Client: The target is a bacterial DUF1330 domain-containing protein: MSKYSIIVDGKFQEGYEKHFPEYSQTVRDYLSKHKGVVIRRQKIIKTLYGNRFPDLVMLIDFPSKEVAESIFFAKEYLDIIPLREKIFKEFNMYLAPNEKI

The starting minibinder is: VFFPDDMSEEERRRIRRRILRAARRVVRRSRRRGRSRRLSAAELVGEVLAEVGEDAVWYYLFYPDYLGERFESELFRRVYD

Co-folded model of the target and the binder:
């Protein structure tokens, strides 16, 4: 079955630590509601090339392209963004298909 | 989910102990300030991460569970029985 992934990277905000569990719980609940599954999370320890320096990358699988494309524009997610901004000063999100190799 | 490659099992145990001690301090501090209700798991972990710092953040992020749920509940139980 073909799946789609959302790929995110983020760079932490100063003082994010205190807020992180609330953000994590909120996002966990939202992803679960829409059948999102975190399949990989990695600390980025060094940027080898380029001008971006994220701290974290995460991959989240979804059962369909339509779900993945839509849920991050829904009002419920938009209401989470202020909390996300307490965590990340830079946040990028990408959609990609999961191809079986 | 993986712990960072440079975090040995011994280092993880040391960080876990620091986290547990910090959690107990956070609860004692909350009680001394007259708070009658238990902290929520999110409040507890947030205060612990702020107190211990970077090592605890990465431990929390890479605890082998989905987005920290198990870590949060286990820490809560240990300080509130």
């Amino acid at each position: 079955m073909s799946k789609y992934s959302i790929i995110v990277d983020g760079k932490f905000q100063e003082g994010y630590e205190k807020h992180f569990p609330e953000y994590s719980q909120t996002v966990r609940d939202y992803l679960s509601k829409h059948k999102g599954v975190v399949i990989r999370r990695q600390k980025i320890i060094k940027t080898l090339y380029g001008n971006r320096f994220p701290d974290l990358v995460m991959l989240i699988d979804f059962p369909s392209k339509e779900v993945a494309e839509s849920i991050f524009f829904a009002k419920e997610y938009l209401d989470i963004i202020p909390l996300r901004e307490k965590i990340f000063k830079e946040f990028n999100m990408y959609l990609a298909p999961n191809e079986k190799i | 989910v993986f712990f960072p490659d440079d975090m040995s099992e011994e280092e993880r145990r040391r960080i876990r102990r620091r986290i547990l001690r910090a959690a107990r301090r956070v609860v004692r501090r909350s009680r001394r300030r007259g708070r009658s209700r238990r902290l929520s798991a999110a409040e507890l972990v947030g205060e612990v991460l702020a107190e211990v710092g970077e090592d605890a953040v990465w431990y929390y992020l890479f605890y082998p569970d989905y987005l920290g749920e198990r870590f949060e509940s286990e820490l809560f139980r240990r300080v509130y029985d």

Consultant: All structures and binding effects here are computed, and none has been tested experimentally.

Client: What does G46→D + A50→Y + Y66→W do to the binder?

Consultant: G46 and A50, in helix 2, graze the target's E17 and K18, while loop residue Y66 rests on its R28. The variant ranks worse, with no reliable pose. Larger side chains may crowd helix 2 against the target, though no mutation is isolated.

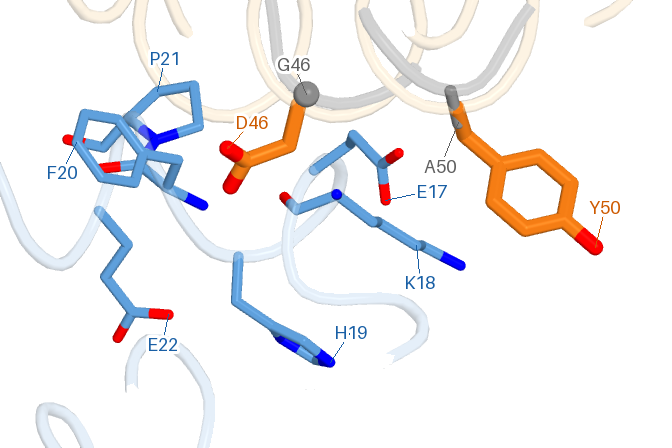
G46→D and A50→Y overlaid on the earlier pose near target E17, K18 and P21, with old side chains gray, new ones orange and target residues blue. Each close-up shows one of several predicted models, with close polar atoms joined by dashes; the discussion ignores those that don't recur across predictions.

Client: And G46→Q + Y66→M + E69→A?

Consultant: Besides the contacts of G46 and Y66, this involves E69 in helix 4, which forms a salt bridge with target R28. The result is a poorer predicted binder whose placement is uncertain. Alanine cannot keep that bridge, but crowding at 46 could also explain it.

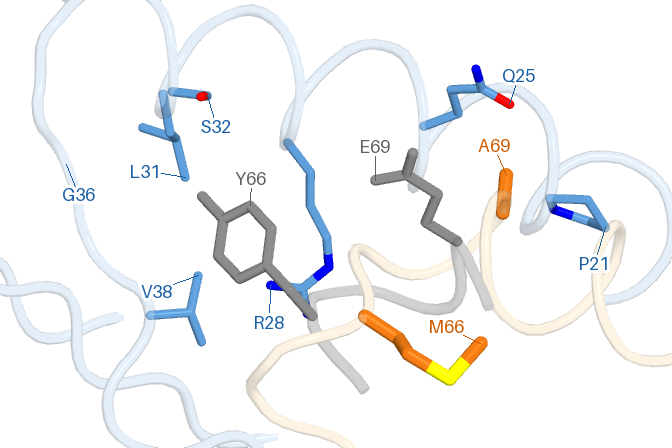
Y66→M and E69→A near target Q25, R28 and V38.

Client: Next is V45→I + F62→M.

Consultant: V45 lies against target P21, and F62, in helix 3, against target R41 and Q42. The ranking is about unchanged, so the template stays. I45 still meets P21, but M62 makes no lasting contact. The binder's W58 also loses target F12, and its E72 loses a salt bridge to R28, suggesting these contacts are dispensable.

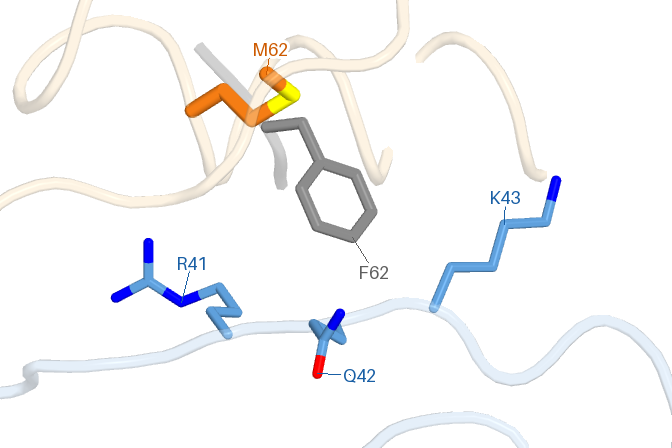
F62→M beside target R41, Q42 and K43.

Client: What about G46→Y + A50→Y?

Consultant: Both small residues lightly touch target E17 and K18, with G46 also near P21. The pair is computed to be unfavorable, and no pose is dependable. This face of helix 2 probably lacks room for both rings.

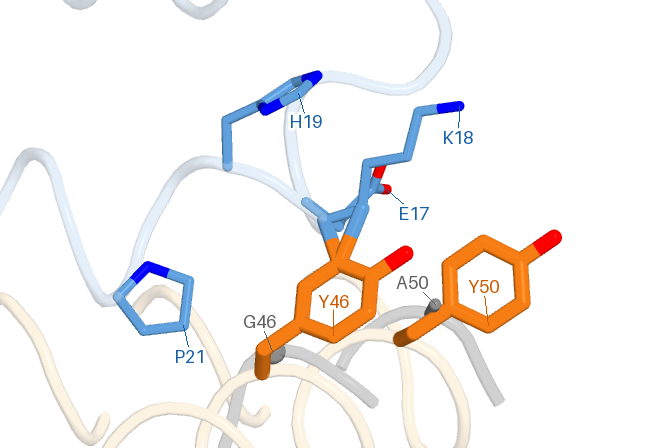
G46→Y and A50→Y facing target E17, K18 and P21.

Client: How does Y60→L + E72→Y fare?

Consultant: Y60, in helix 3, covers target F20, P21 and S24, while E72 pairs with target R28. The trial ranks worse and yields no trustworthy complex. Leucine may fit that patch less well than a flat tyrosine, although the mutation at 72 could contribute.

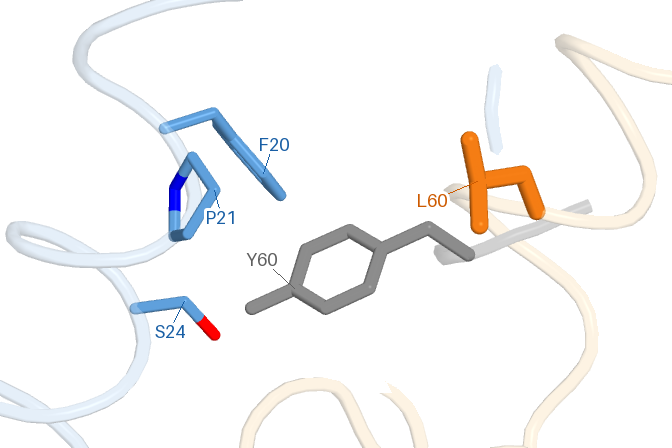
Y60→L near target F20, P21 and S24.

Client: Then E54→S + L61→M?

Consultant: Both are in helix 3. E54 skims target K43, and L61 sits against target F20, its backbone hydrogen-bonded to R41. This is a better predicted binder and becomes the template. M61 keeps those contacts and adds packing against target R41 and L56, S54 brushes target Y16 and E17, and the binder's E72 loses its salt bridge. Flexible methionine may fill the site better, or serine may remove repulsion from E17.

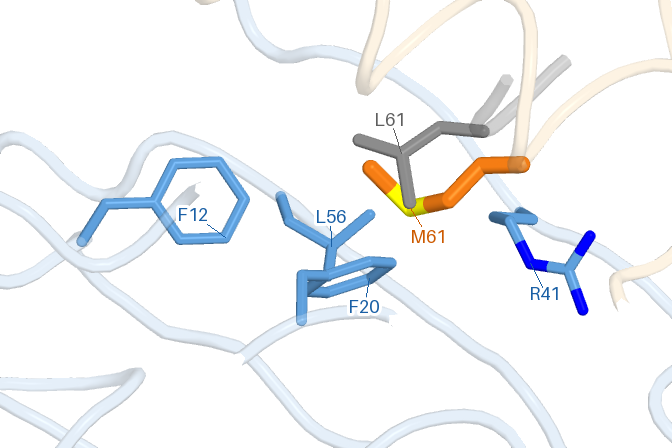
L61→M among target F12, F20, R41 and L56.

Client: What happens with P4→Y + L49→D?

Consultant: Loop residue P4 has no regular contact, whereas L49 in helix 2 leans on target E17 and P21. The variant ranks far worse, without a credible pose. A likely cause is the exchange of hydrophobic packing for a negative charge beside acidic E17, though losing the proline may matter too.

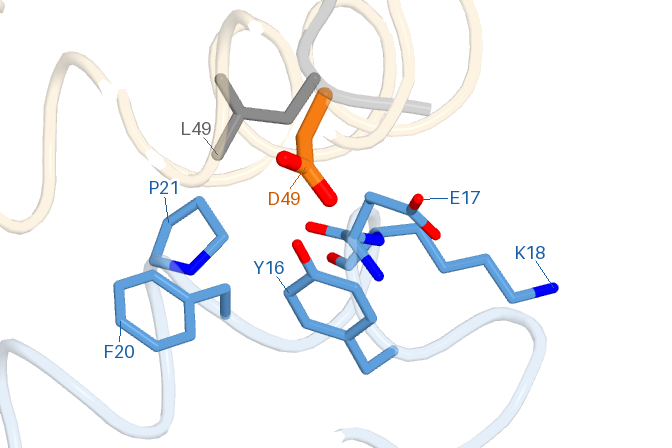
L49→D overlaid on the earlier pose near target E17 and P21.

Client: And F3→L + W58→Y?

Consultant: F3 makes no stable contact, but W58 in helix 3 nestles among target F12, K43, D55 and L56. The pair is predicted to be harmful. Neither new residue holds onto the target, which suggests that tyrosine's smaller ring cannot span the site as tryptophan does.

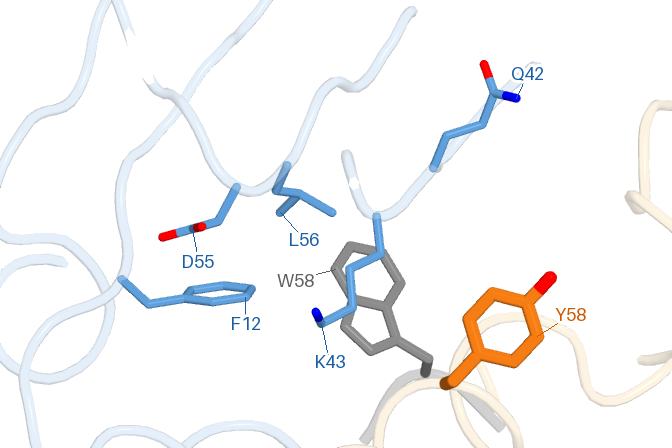
W58→Y near target F12, K43, D55 and L56.

Client: What of D6→Y + M61→W + G68→E?

Consultant: D6 and G68 are loop residues without lasting contacts, and M61 meets target F20, R41 and L56. The combination is computed to be neutral and is not kept. W61 preserves the packing and backbone hydrogen bond, so this site seems to accept bulk. Y6 grazes target K43, E68 forms salt bridges with target R28 and R41, and the binder's E69 pairs with R28, all for no net predicted gain.

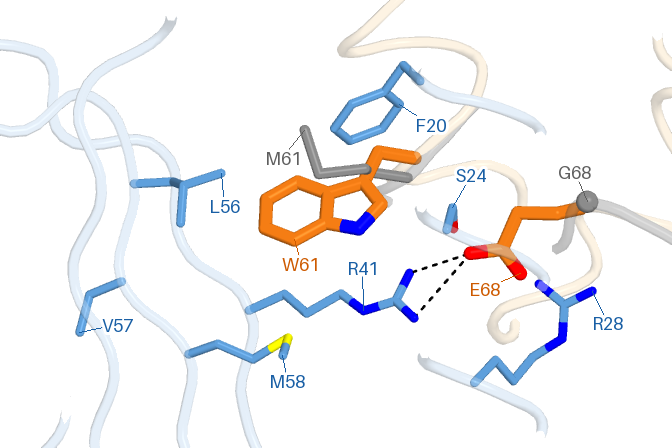
M61→W and G68→E near target F20, R28, R41 and L56.

Client: Next comes R33→S + Y60→F + E72→L.

Consultant: R33 in helix 1 does not engage the target, Y60 covers its F20, P21 and S24, and E72 just brushes its P21 and Q25. This is a much poorer predicted binder, with no reliable placement. Phenylalanine keeps the ring, so tyrosine's hydroxyl may matter, but the accompanying mutations leave that open.

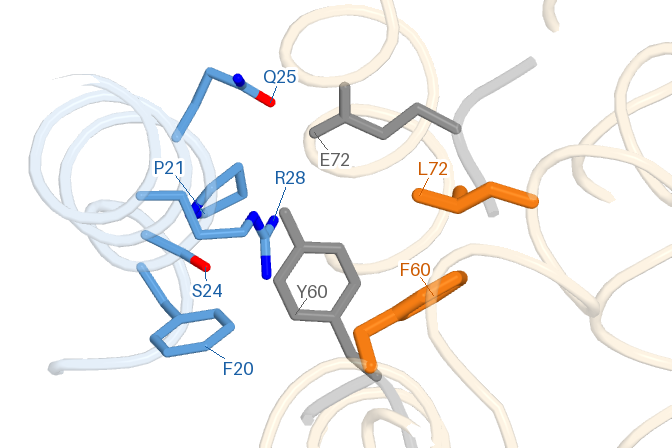
Y60→F and E72→L near target F20, P21, S24 and Q25.

Client: How about F2→H + W58→E + E72→D?

Consultant: F2 has no persistent contact and E72 only faint ones, while W58 fills the site by target F12 and L56. The set is computed to be strongly unfavorable, leaving the pose unresolved. Glutamate would remove a broad nonpolar surface and put a like charge near target D55, a plausible cause.

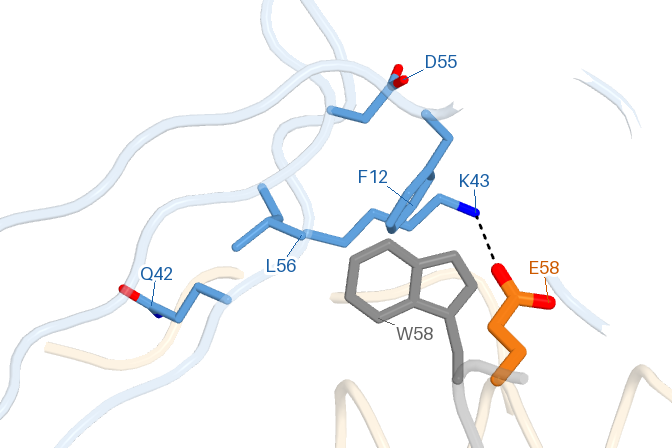
W58→E near target F12, D55 and L56.

Client: And V1→E + A42→N?

Consultant: V1 has no settled contact, and A42 in helix 2 only just reaches target P21. The pair ranks better and is carried forward. N42 hydrogen-bonds to target Q25, while E1 finds no steady partner. An amide suits that polar neighbor and may explain the gain, though it is not tested alone.

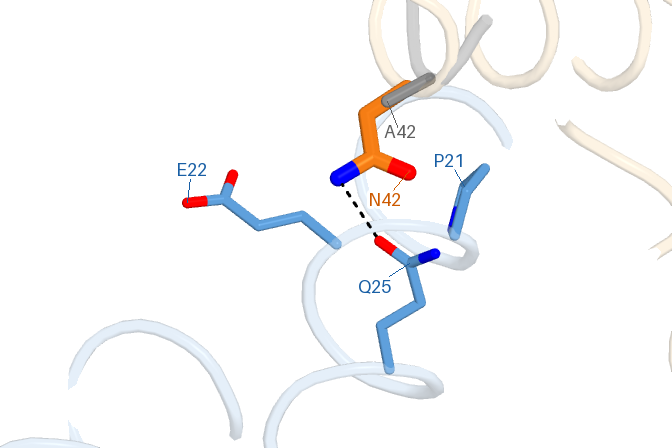
A42→N near target P21, E22 and Q25.

Client: What does G46→L + V57→L + Y60→T do?

Consultant: G46 sits close to target E17, K18 and P21, V57 packs against its Y16, E17 and F20, and Y60 covers its F20, P21 and S24. The variant ranks far worse and has no convincing pose. The leucines may overcrowd the interface while threonine leaves a gap, but these effects cannot be separated.

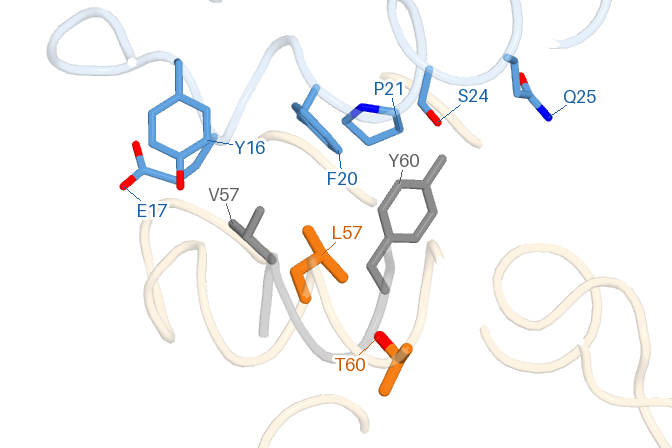
Y60→T and V57→L overlaid on the earlier pose near target Y16, E17, F20 and P21.

Client: Then R16→E + L67→F + G68→N?

Consultant: In the template, neither R16 in helix 1 nor these loop residues hold a target contact. The set is predicted to be helpful and joins the template. The new residues make no steady contact either. Elsewhere, the binder's N42 gains packing on target E22 and its F62 loses target R41, which does not clearly explain the gain.

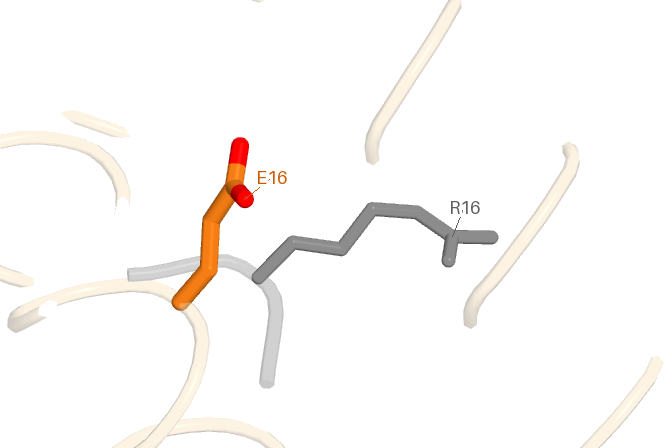
R16→E, with no target residue close enough to show.

Client: What about F3→N + V27→A?

Consultant: F3 now grazes target Q42, and V27 in helix 1 has no target partner. The result is a better predicted binder and the new template. Neither replacement engages the target, but the binder's F2 gains a backbone hydrogen bond to target K43, P4 packs against that lysine, and M61 regains target L56. The N-terminal loop may settle more easily along the target's strand.

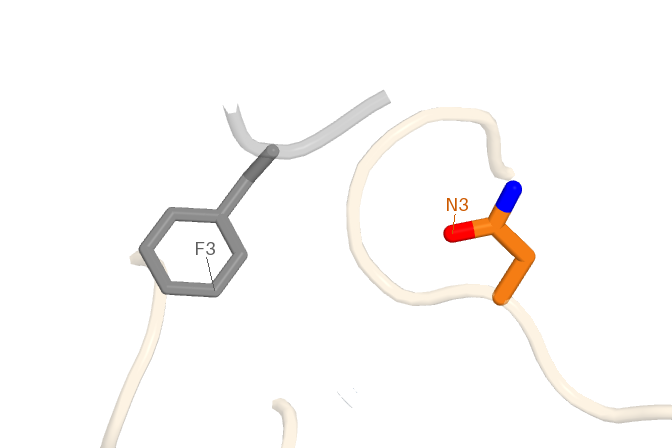
F3→N, with the old binder overlaid on the new pose and no target residue close enough to show.

Client: And M7→L + S73→D?

Consultant: Neither loop residue M7 nor S73 in helix 4 maintains a contact. The pair is predicted to be harmless but no help, so it is left out. Both replacements also stay off the interface.

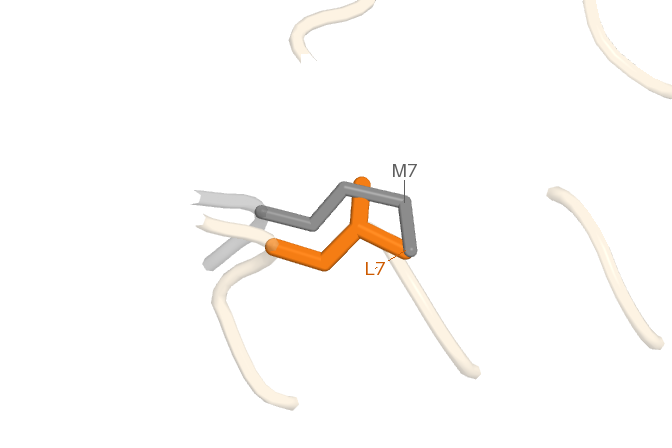
M7→L, with no target residue close enough to show.

Client: How does S30→I + E72→L + V79→A fare?

Consultant: S30 in helix 1, and E72 and V79 in helix 4, have no steady contacts here. The variant ranks better and is adopted. The new residues form none, and M61 loses target L56, so contacts do not account for the gain. E72→L is tolerated in this setting, which hints that it was not the main problem when combined with Y60→F.

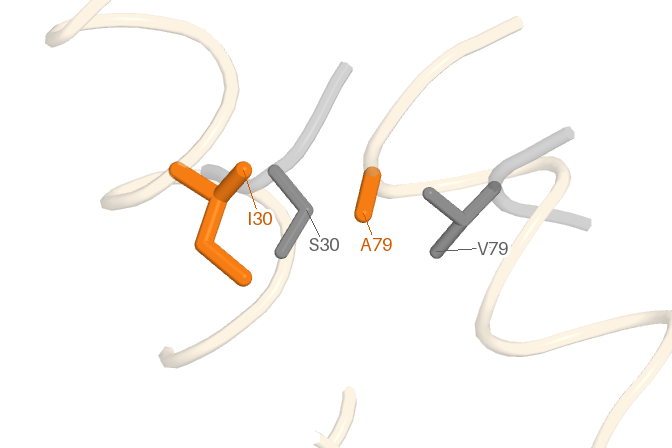
S30→I and V79→A, with no target residue close enough to show.

Client: Which design is best overall?

Consultant: That last variant, which ranks far better than the start and has a confidently predicted interface: EFNPDDMSEEERRRIERRILRAARRVARRIRRRGRSRRLSANELVGEVLAEVGSDAVWYYMFYPDYFNERFLSELFRRAYD

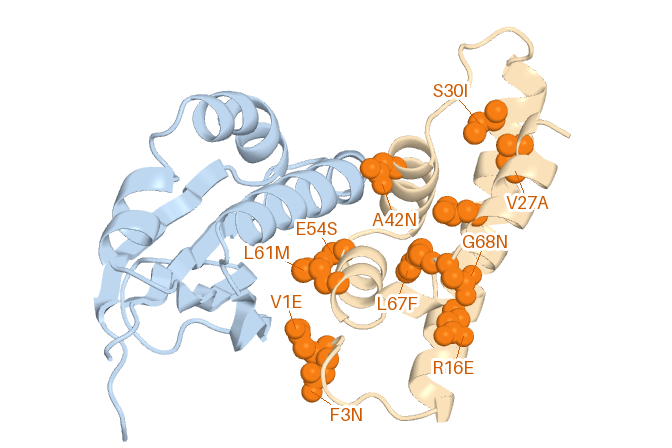
The final complex, with the target pale blue, the binder pale orange and side chains that differ from the start as orange spheres.

Client: What does this target want from a binder?

Consultant: The predictions favor a largely hydrophobic face on helices 2 and 3. That means aliphatic V45 and L49 over target P21, compact V57 against its Y16, E17 and F20, and tyrosine at 60 over its F20 and P21. They favor tryptophan at 58, by target F12 and L56, and a sizable nonpolar residue such as methionine at 61, with its backbone bonded to target R41.

Polar residues suit the rim. In the final model, the binder's N42 lies against target P21 and E22, S54 hydrogen-bonds to target Y16, and E1 and the F2 backbone engage target K43. Salt bridges to target R28 appear optional.

The predictions argue against enlarging 46 and 50, placing acids at 49 or 58, and replacing W58 or Y60, though each of these lessons rests on combined mutations.